# Mutating a minibinder against a Verrucomicrobiota DUF309 protein

Target, a DUF309 domain-containing protein: MSDKKERMRAFAATFSDSGRWDPRYWGYFITFNQGRYFEAHDVLEDLWLECRKQRMDTFYKALIQLAGVFVHLQKQRLRPARALMDLSQGYLHAHGTMVEGLSLGPVHALLDQWRVRIAGLESLDFHQYPPPRLLMPEQGLDV

Starting minibinder, 79 residues: MTEAEKRAEARREAERLLRTFDGAEEIVASGDPEEAARSLFIAFITQVPGDPTREDVEMHREVMLELVRERKAERAARQ

Co-folded model of the target and the binder:
């Protein structure tokens, strides 16, 4: 097991409140909502590599790409960010309105909002806007 | 396919990504080599053909870093 894989597994283990969800899936949303987009990408990529050839493959790819959008926006790389928005949203459209406890409507709205916000710009002050936020996946009833 | 042949194909695919992904040169031009390669690889996930194994994906990541380092060195030499 590579050192990176072990570090990602240890990182994921810190998300002890994941409930019914894999800690790497839950941790993606926690980490994304902290503005730590590379870490969100990394922890979900570890889960994605175990889910190759399954229905969730393209869903996890879409979320990995979504984190990538904001990696690039933080770096003021508008062209790569736009390209990843299109790729991510393309994969999300192949899934219904809810996947793995996550309502996709708000995710589509987030992508649409940022696409409009950056349309035609040559530069962006990313921090003048509220940071993006994702809803946490639904846990169901407490026990 | 041999490991050398796999790496050569991975190199050709990484070079194709640099030519075709909108904003690829912007990524190469900014950040340090490791950050640029990681950022570029996020786009590459959709470009990997077939159903690569974890080891294949790690090889593609390594090849991307090599290519980015070369391109950054070439850009520096032109200055």
């Amino acid at each position: 097991m590579s050192d990176k894989k072990e570090r990602m597994r240890a990182f994921a283990a810190t998300f002890s409140d994941s409930g019914r969800w894999d800690p790497r899936y839950w941790g993606y949303f926690i980490t994304f909502n902290q503005g730590r987009y590379f870490e969100a990408h990394d922890v979900l990529e570890d889960l994605w590599l175990e889910c190759r050839k399954q229905r969730m493959d393209t869903f996890y790819k879409a979320l990995i790409q979504l984190a990538g959008v904001f990696v690039h926006l933080q770096k003021q790389r508008l062209r790569p960010a736009r390209a990843l928005m299109d790729l991510s949203q393309g994969y999300l459209h192949a899934h219904g309105t809810m996947v793995e406890g996550l309502s996709l409507g708000p995710v589509h709205a987030l992508l649409d909002q940022w696409r409009v916000r950056i349309a035609g710009l040559e530069s962006l002050d990313f921090h003048q806007y509220p940071p993006p936020r994702l809803l946490m996946p639904e846990q169901g009833l407490d026990v | 396919m041999t490991e050398a042949e796999k790496r050569a194909e991975a190199r050709r695919e990484a070079e194709r990504l640099l030519r075709t992904f909108d904003g690829a040169e912007e990524i190469v031009a900014s950040g340090d080599p490791e950050e640029a390669a990681r950022s570029l690889f996020i786009a590459f996930i959709t470009q990997v053909p077939g159903d690569p194994t974890r080891e294949d994906v790690e090889m593609h990541r390594e090849v991307m870093l090599e290519l980015v380092r070369e391109r950054k060195a070439e850009r520096a030499a032109r200055q």

The site is mostly helical. The binder's third helix lies across target Phe38, His41, Trp48, Ile64 and Gly68. Binder residues 21–30 meet the stretch around target Arg77, Arg79 and Pro80, while the fourth helix faces target Leu49 and the basic N-terminus.

All structures and binding effects here are computed, not measured. Each variant is compared with the baseline, the best design so far, and its mutations carry forward only where stated.

## D22Y+I42N

D22Y+I42N is predicted to be deleterious. Binder Ile42 nestles among target Phe38, His41, Ile64 and Gly68, whereas Asn reaches only His41, with a hydrogen bond. Tyr22 lies against target Arg79 and Ala83 but gives up Asp's salt bridge to Arg79. Either loss could be responsible.

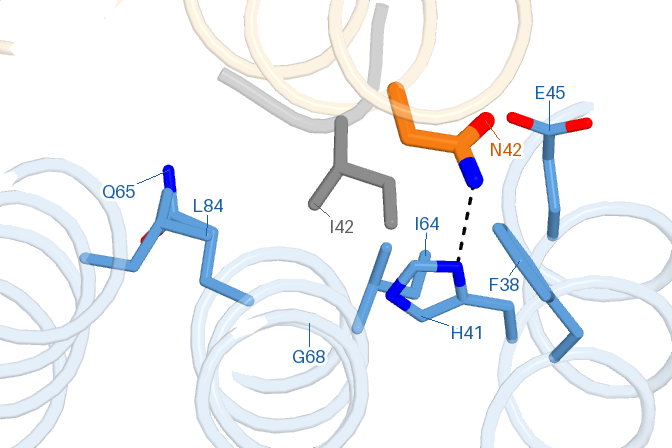
I42N, with the old side chain gray, the new one orange, and target residues including Phe38, His41 and Ile64 blue. In every panel, a dashed line is a polar contact in that particular model; a bond that most other predictions lack is treated as absent in the text.

## S30E+E35D

This pair is predicted to bind more weakly. Both mutations loosen the hold on target Arg77: Glu30 loses Ser's hydrogen bond, and the shorter Asp35 pairs with target Lys75 instead. Acidic side chains apparently need the right reach to serve this arginine.

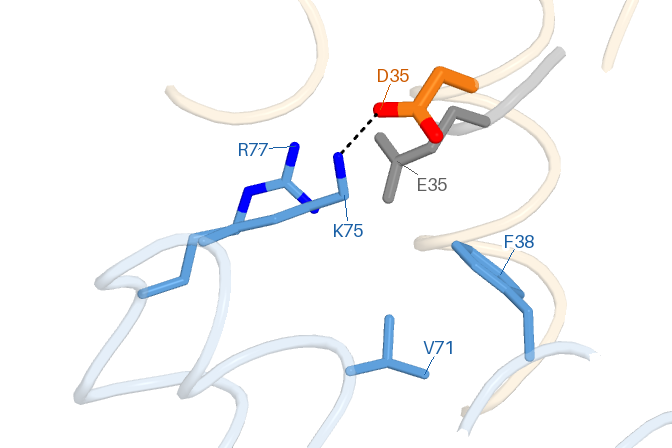
E35D with target Phe38, Lys75 and Arg77.

## I27V+R54H

I27V+R54H is predicted to stabilize the complex and becomes the baseline. Val27 keeps Ile's contacts with target His72, Arg77 and Pro80. Binder Arg54 forms a salt bridge with target Asp46 but sits near the like charges of Lys5 and Arg9. The largely neutral His hydrogen-bonds to Asp46 and still touches Lys5 and Leu49. Relief of repulsion is plausible, though neither mutation is tested alone.

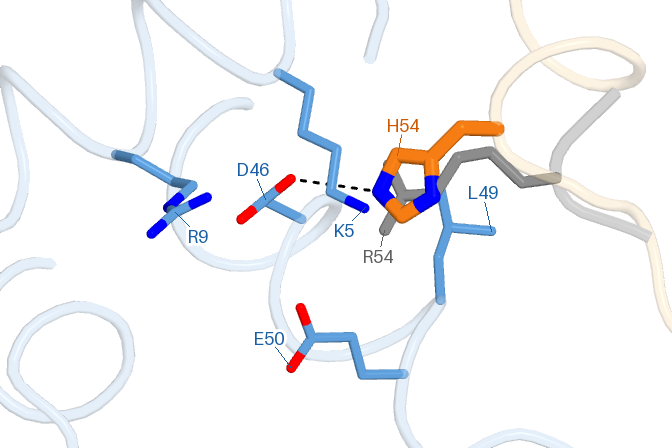
R54H with target Lys5, Arg9, Asp46 and Leu49.

## E35P+I42S

The prediction for E35P+I42S is strongly deleterious. Pro35 loses the salt bridge to target Arg77 and may strain the binder's third helix. Small, polar Ser42 touches only target His41, leaving the surrounding nonpolar surface uncovered.

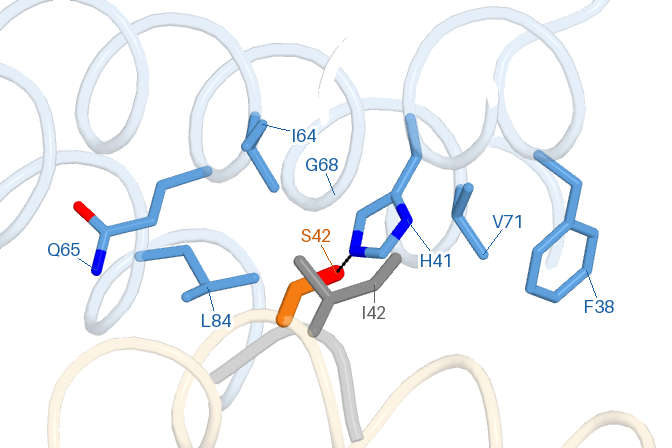
I42S with target Phe38, His41, Ile64, Gly68 and Val71.

## V27E+R38K

This variant is predicted to bind much more weakly. Glu27 gains a salt bridge with target Arg77 but abandons His72 and Pro80, which probably suit a compact nonpolar partner. Binder Lys38 stays against target Phe38 yet misses Arg's salt bridge to Asp42.

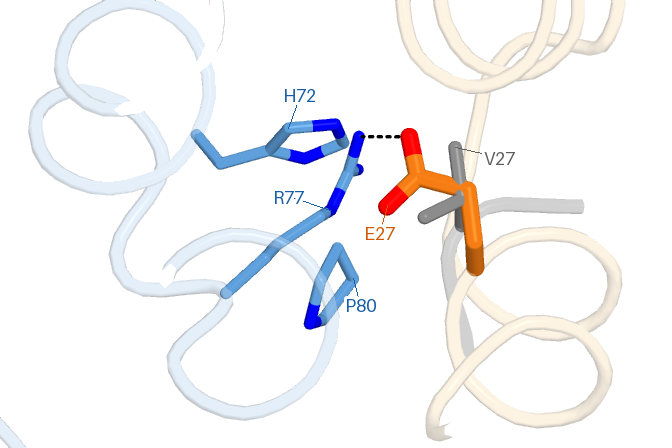
V27E with target His72, Arg77 and Pro80.

## G23W+Q47D

G23W+Q47D is predicted to destabilize the complex. Replacing a loop glycine, Trp23 covers target Arg79, Pro80 and Ala83, but binder Phe21 loses Pro80, Ala83 and Leu84. The new ring seems to displace an existing one. Asp47 also drops Gln's faint contact with target Leu87.

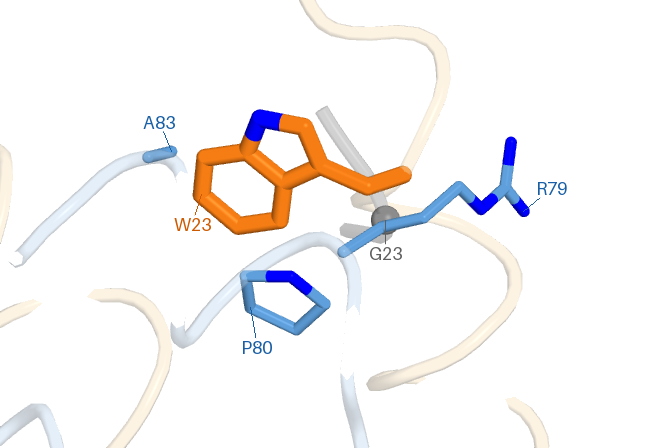
G23W with target Arg79, Pro80 and Ala83.

## F21V+S39T

A large loss of affinity is predicted for F21V+S39T. Val21 is too short to reach the target's Pro80, Ala83 and Leu84 patch. Thr39 preserves Ser's hydrogen bond to target Arg77 and adds contact with Phe38, so the missing ring is the likelier cause.

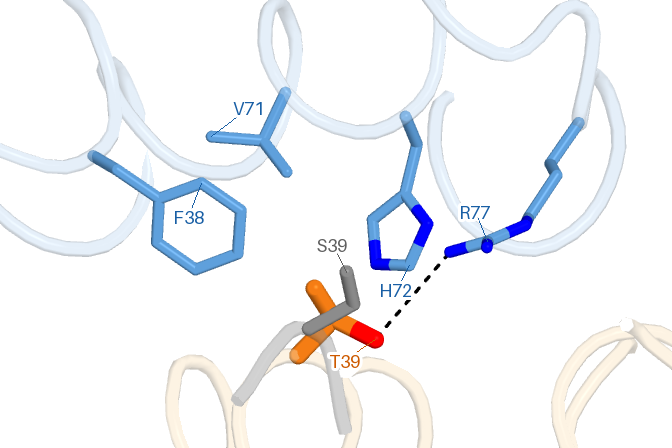
S39T with target Phe38, Val71, His72 and Arg77.

## E35M+I45P

Together these are predicted to be strongly deleterious. Met35 rests on target Phe38 but cannot pair with Arg77. Pro45 still touches target Trp48, as Ile does, yet binder Ile42 loses target Ile64 and binder Thr46 loses Gln65. That suggests proline distorts the helix.

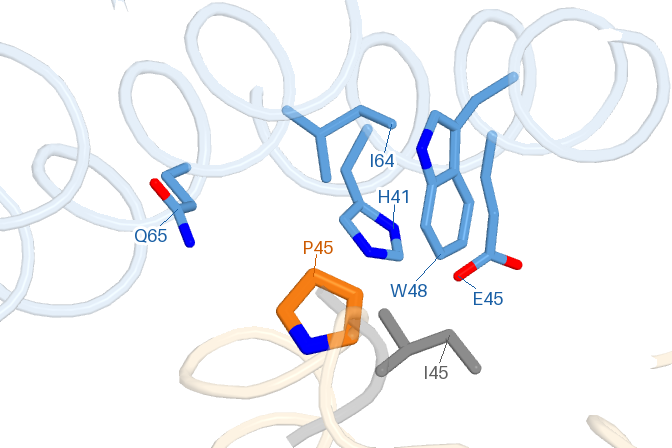
I45P with target Trp48, Ile64 and Gln65.

## I45M+R61H

Weaker binding is predicted for I45M+R61H. Met45 maintains the contact with target Trp48, but His61 leaves the interface, losing Arg's salt bridge to target Glu45. That bridge may be worth more than escaping the positive charge of target Lys4.

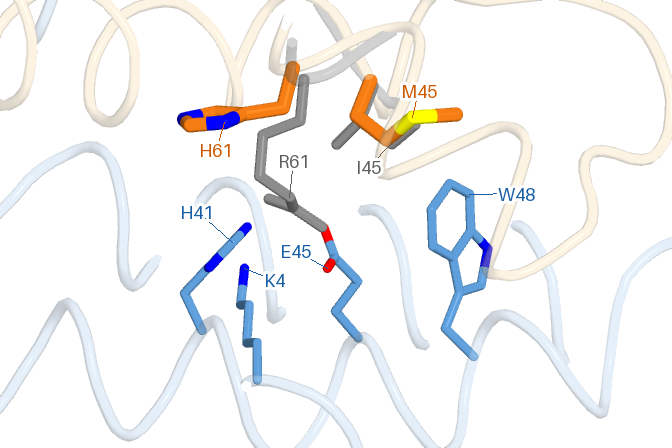
I45M and R61H with target Lys4, Glu45 and Trp48.

## D22L+V27Q

D22L+V27Q is predicted to destabilize the complex greatly. Leu22 touches target Arg79 without balancing its charge. Gln27, like Glu earlier, keeps target Arg77 but loses His72 and Pro80, and binder Ser30's hydrogen bond to Arg77 disappears. A longer polar side chain again seems a poor fit at 27.

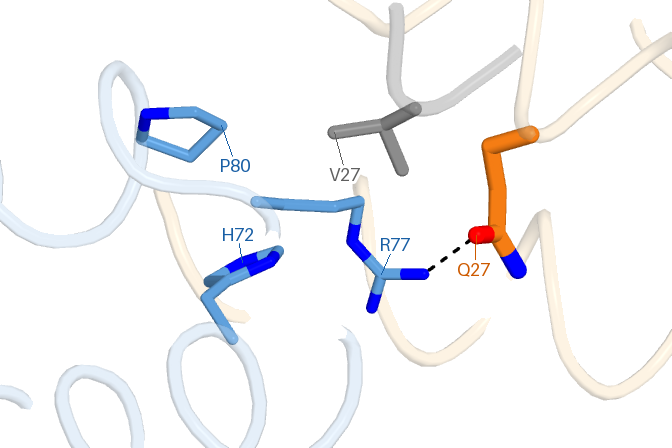
V27Q with target His72, Arg77 and Pro80.

## G23V+T46L

This combination is predicted to bind far more weakly. Leu46 reaches target Trp48 but sacrifices Thr's contact with Ile64 and hydrogen bond to Gln65. Val23 presses against target Arg79 and Pro80 while binder Phe21 loses Pro80 and Leu84, again suggesting that a side chain at 23 crowds the loop.

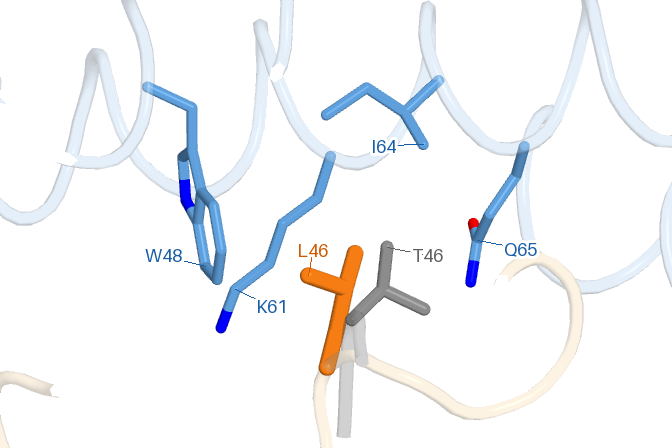
T46L with target Trp48, Lys61, Ile64 and Gln65.

## F21L+R38M

F21L+R38M is predicted to be deleterious. Leu21 retains target Ala83 but not Pro80 or Leu84. Binder Met38 still leans on target Phe38, with no charge to offer Asp42. Each replacement does only part of the original's job.

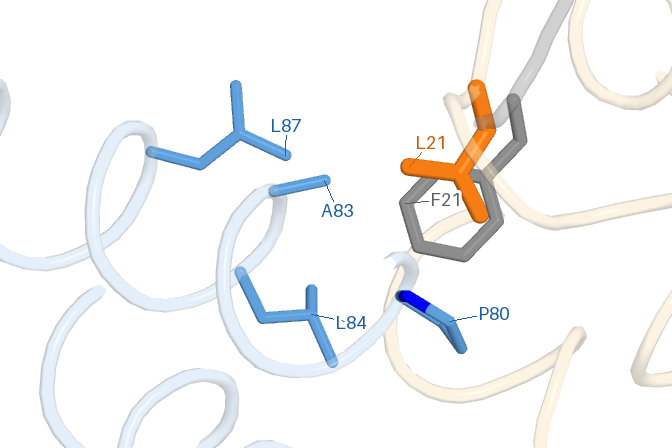
F21L with target Pro80, Ala83 and Leu84.

## E35M+F41W

Marked destabilization is predicted for E35M+F41W. Binder Trp41 donates a hydrogen bond to target Glu45, which Phe only grazes. Met35, however, again trades target Lys75 and the Arg77 salt bridge for Phe38, plausibly the larger effect.

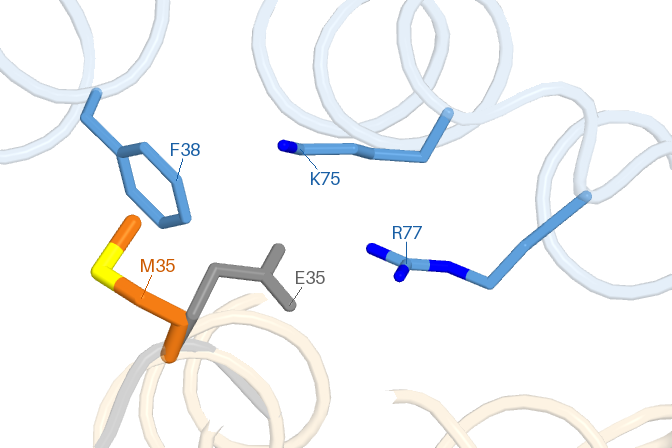
E35M with target Phe38, Lys75 and Arg77.

## E26D+E35W

This variant is predicted to be strongly deleterious. Asp26 leaves target Arg77 to pair with Arg79, and Trp35 lies against target Phe38 and Lys75 without bridging to Arg77. Binder Val27 and Ser39 lose that arginine too, so the network around it largely unravels.

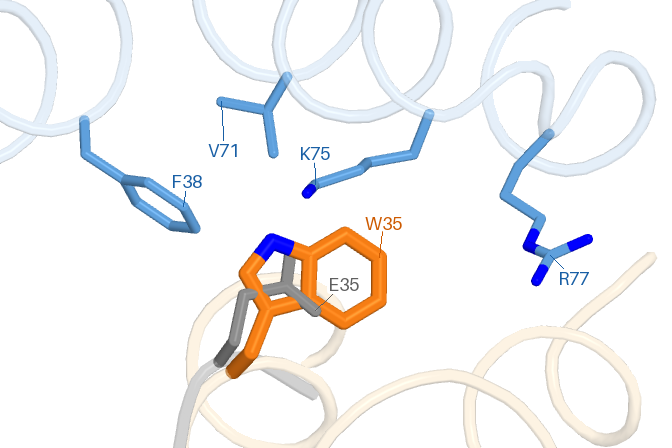
E35W with target Phe38, Lys75 and Arg77.

## E26Q+A43T

E26Q+A43T is predicted to be neutral, so the baseline stands. Gln26 rests against target Arg77 as Glu does, suggesting that this contact needs no negative charge. Thr43 meets target Leu84 more fully than Ala, with no evident net benefit.

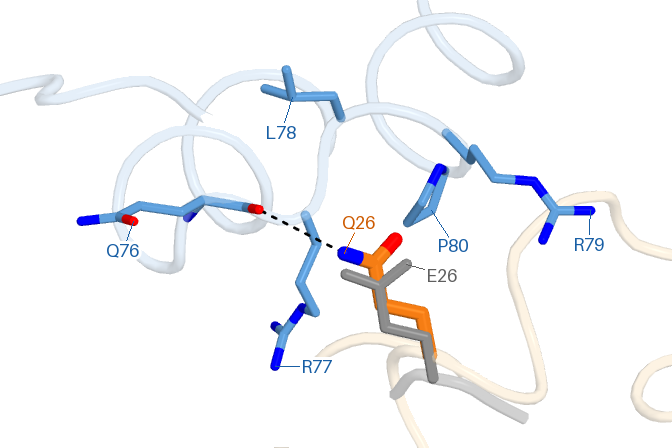
E26Q with target Arg77, Arg79 and Pro80.

## F21Y+E58Q

The pair is predicted to bind more weakly. Tyr21 hydrogen-bonds to the backbone of target Pro80 but loses Leu84, perhaps because accommodating the hydroxyl shifts the ring. Gln58 removes a like charge near target Glu45, along with Glu's contact with Lys4.

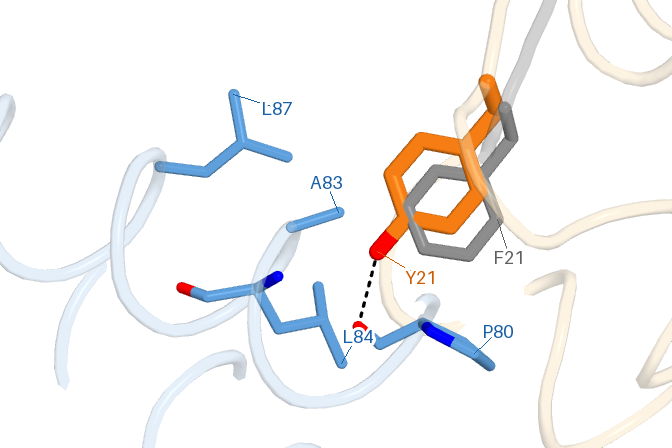
F21Y with target Pro80, Ala83 and Leu84.

## E58Q+H60Y

E58Q+H60Y is predicted to bind more tightly and becomes the baseline. Gln58 merely brushes target Met1 and may ease repulsion from Glu45. Neither His nor Tyr at binder position 60 touches the target steadily, so contacts explain little of the gain. E58Q also appears in the preceding variant, so neither mutation can take sole credit.

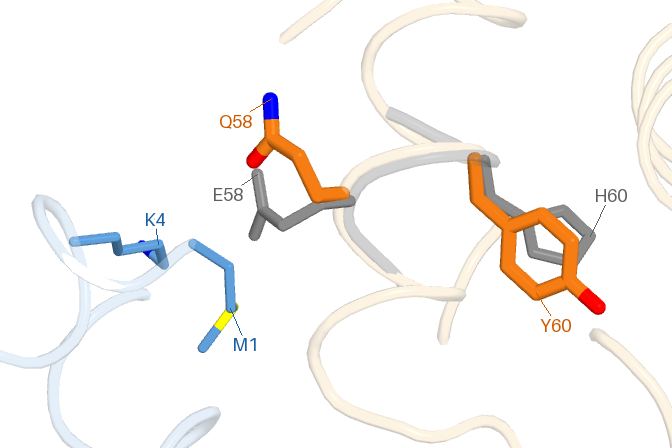
E58Q and H60Y with target Met1 and Lys4.

## D22L+H54L

These mutations are predicted to destabilize the complex. Leu22 again forfeits the salt bridge with target Arg79. Leu54 keeps target Leu49 and exchanges His's contact with Met1 for Lys5. The lost charge pair is the clearer suspect, though Leu54 may contribute.

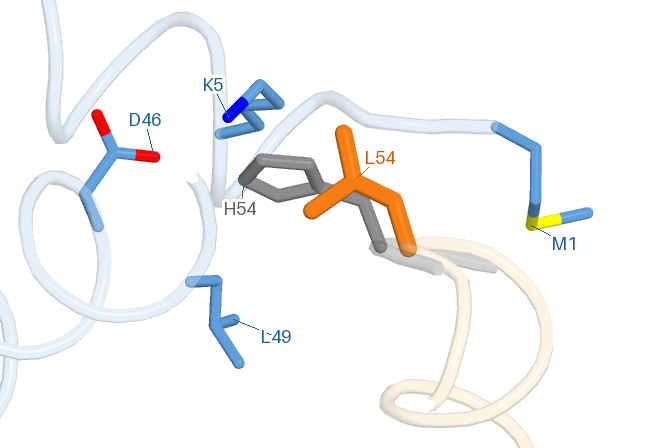
H54L with target Met1, Lys5, Asp46 and Leu49.

## E26R+R38K

Binding is predicted to weaken with E26R+R38K. Arg26 loses contact with target Arg77, as might be expected beside an already positive loop. Binder Lys38 once more touches target Phe38 without reproducing the Asp42 salt bridge.

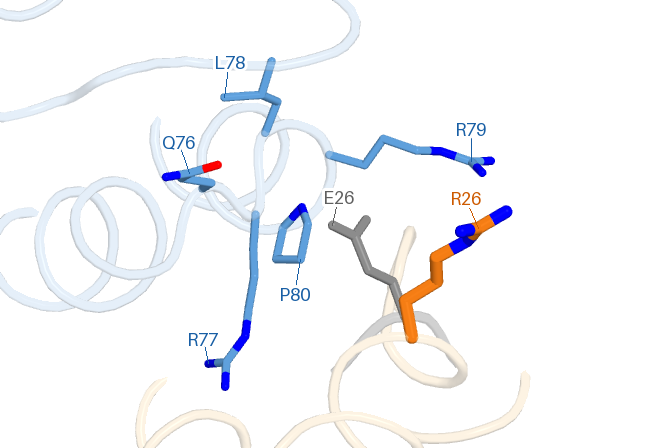
E26R with target Arg77, Arg79 and Pro80.

## What this target wants from a binder

The best design carries I27V+R54H+E58Q+H60Y and is predicted to bind much more tightly than the start, with a confidently modelled interface.

Final sequence: MTEAEKRAEARREAERLLRTFDGAEEVVASGDPEEAARSLFIAFITQVPGDPTHEDVQMYREVMLELVRERKAERAARQ

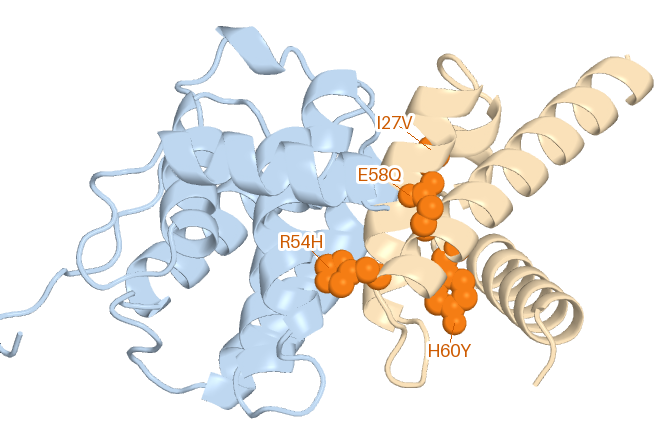
The final complex, with the target pale blue, the binder pale orange and the mutated side chains as orange spheres.

Because mutations come in pairs, single-position preferences are inferences. The predictions favor nonpolar anchors on the binder: Phe21 against target Pro80, Ala83 and Leu84, a compact aliphatic at 27 against His72 and Pro80, and Ile42 against Phe38, His41 and Ile64. Binder Ile45 covers target Trp48, and Thr46 supplies both packing and a hydrogen bond to Gln65.

They also favor well-placed charge pairs: binder Asp22 with target Arg79, binder Arg38 with target Asp42, and binder Arg61 with target Glu45. Target Arg77 is a hub, held by binder Glu35 and the hydroxyls of Ser30 and Ser39. Near the target's N-terminus, the favored combination is largely uncharged His54 and Gln58, with Tyr60 outside the interface.

The changes to avoid, by these predictions, are polar residues at binder positions 27 and 42, replacements for Phe21 or Glu35, added bulk at Gly23, positive charge at 26, and proline in the third helix.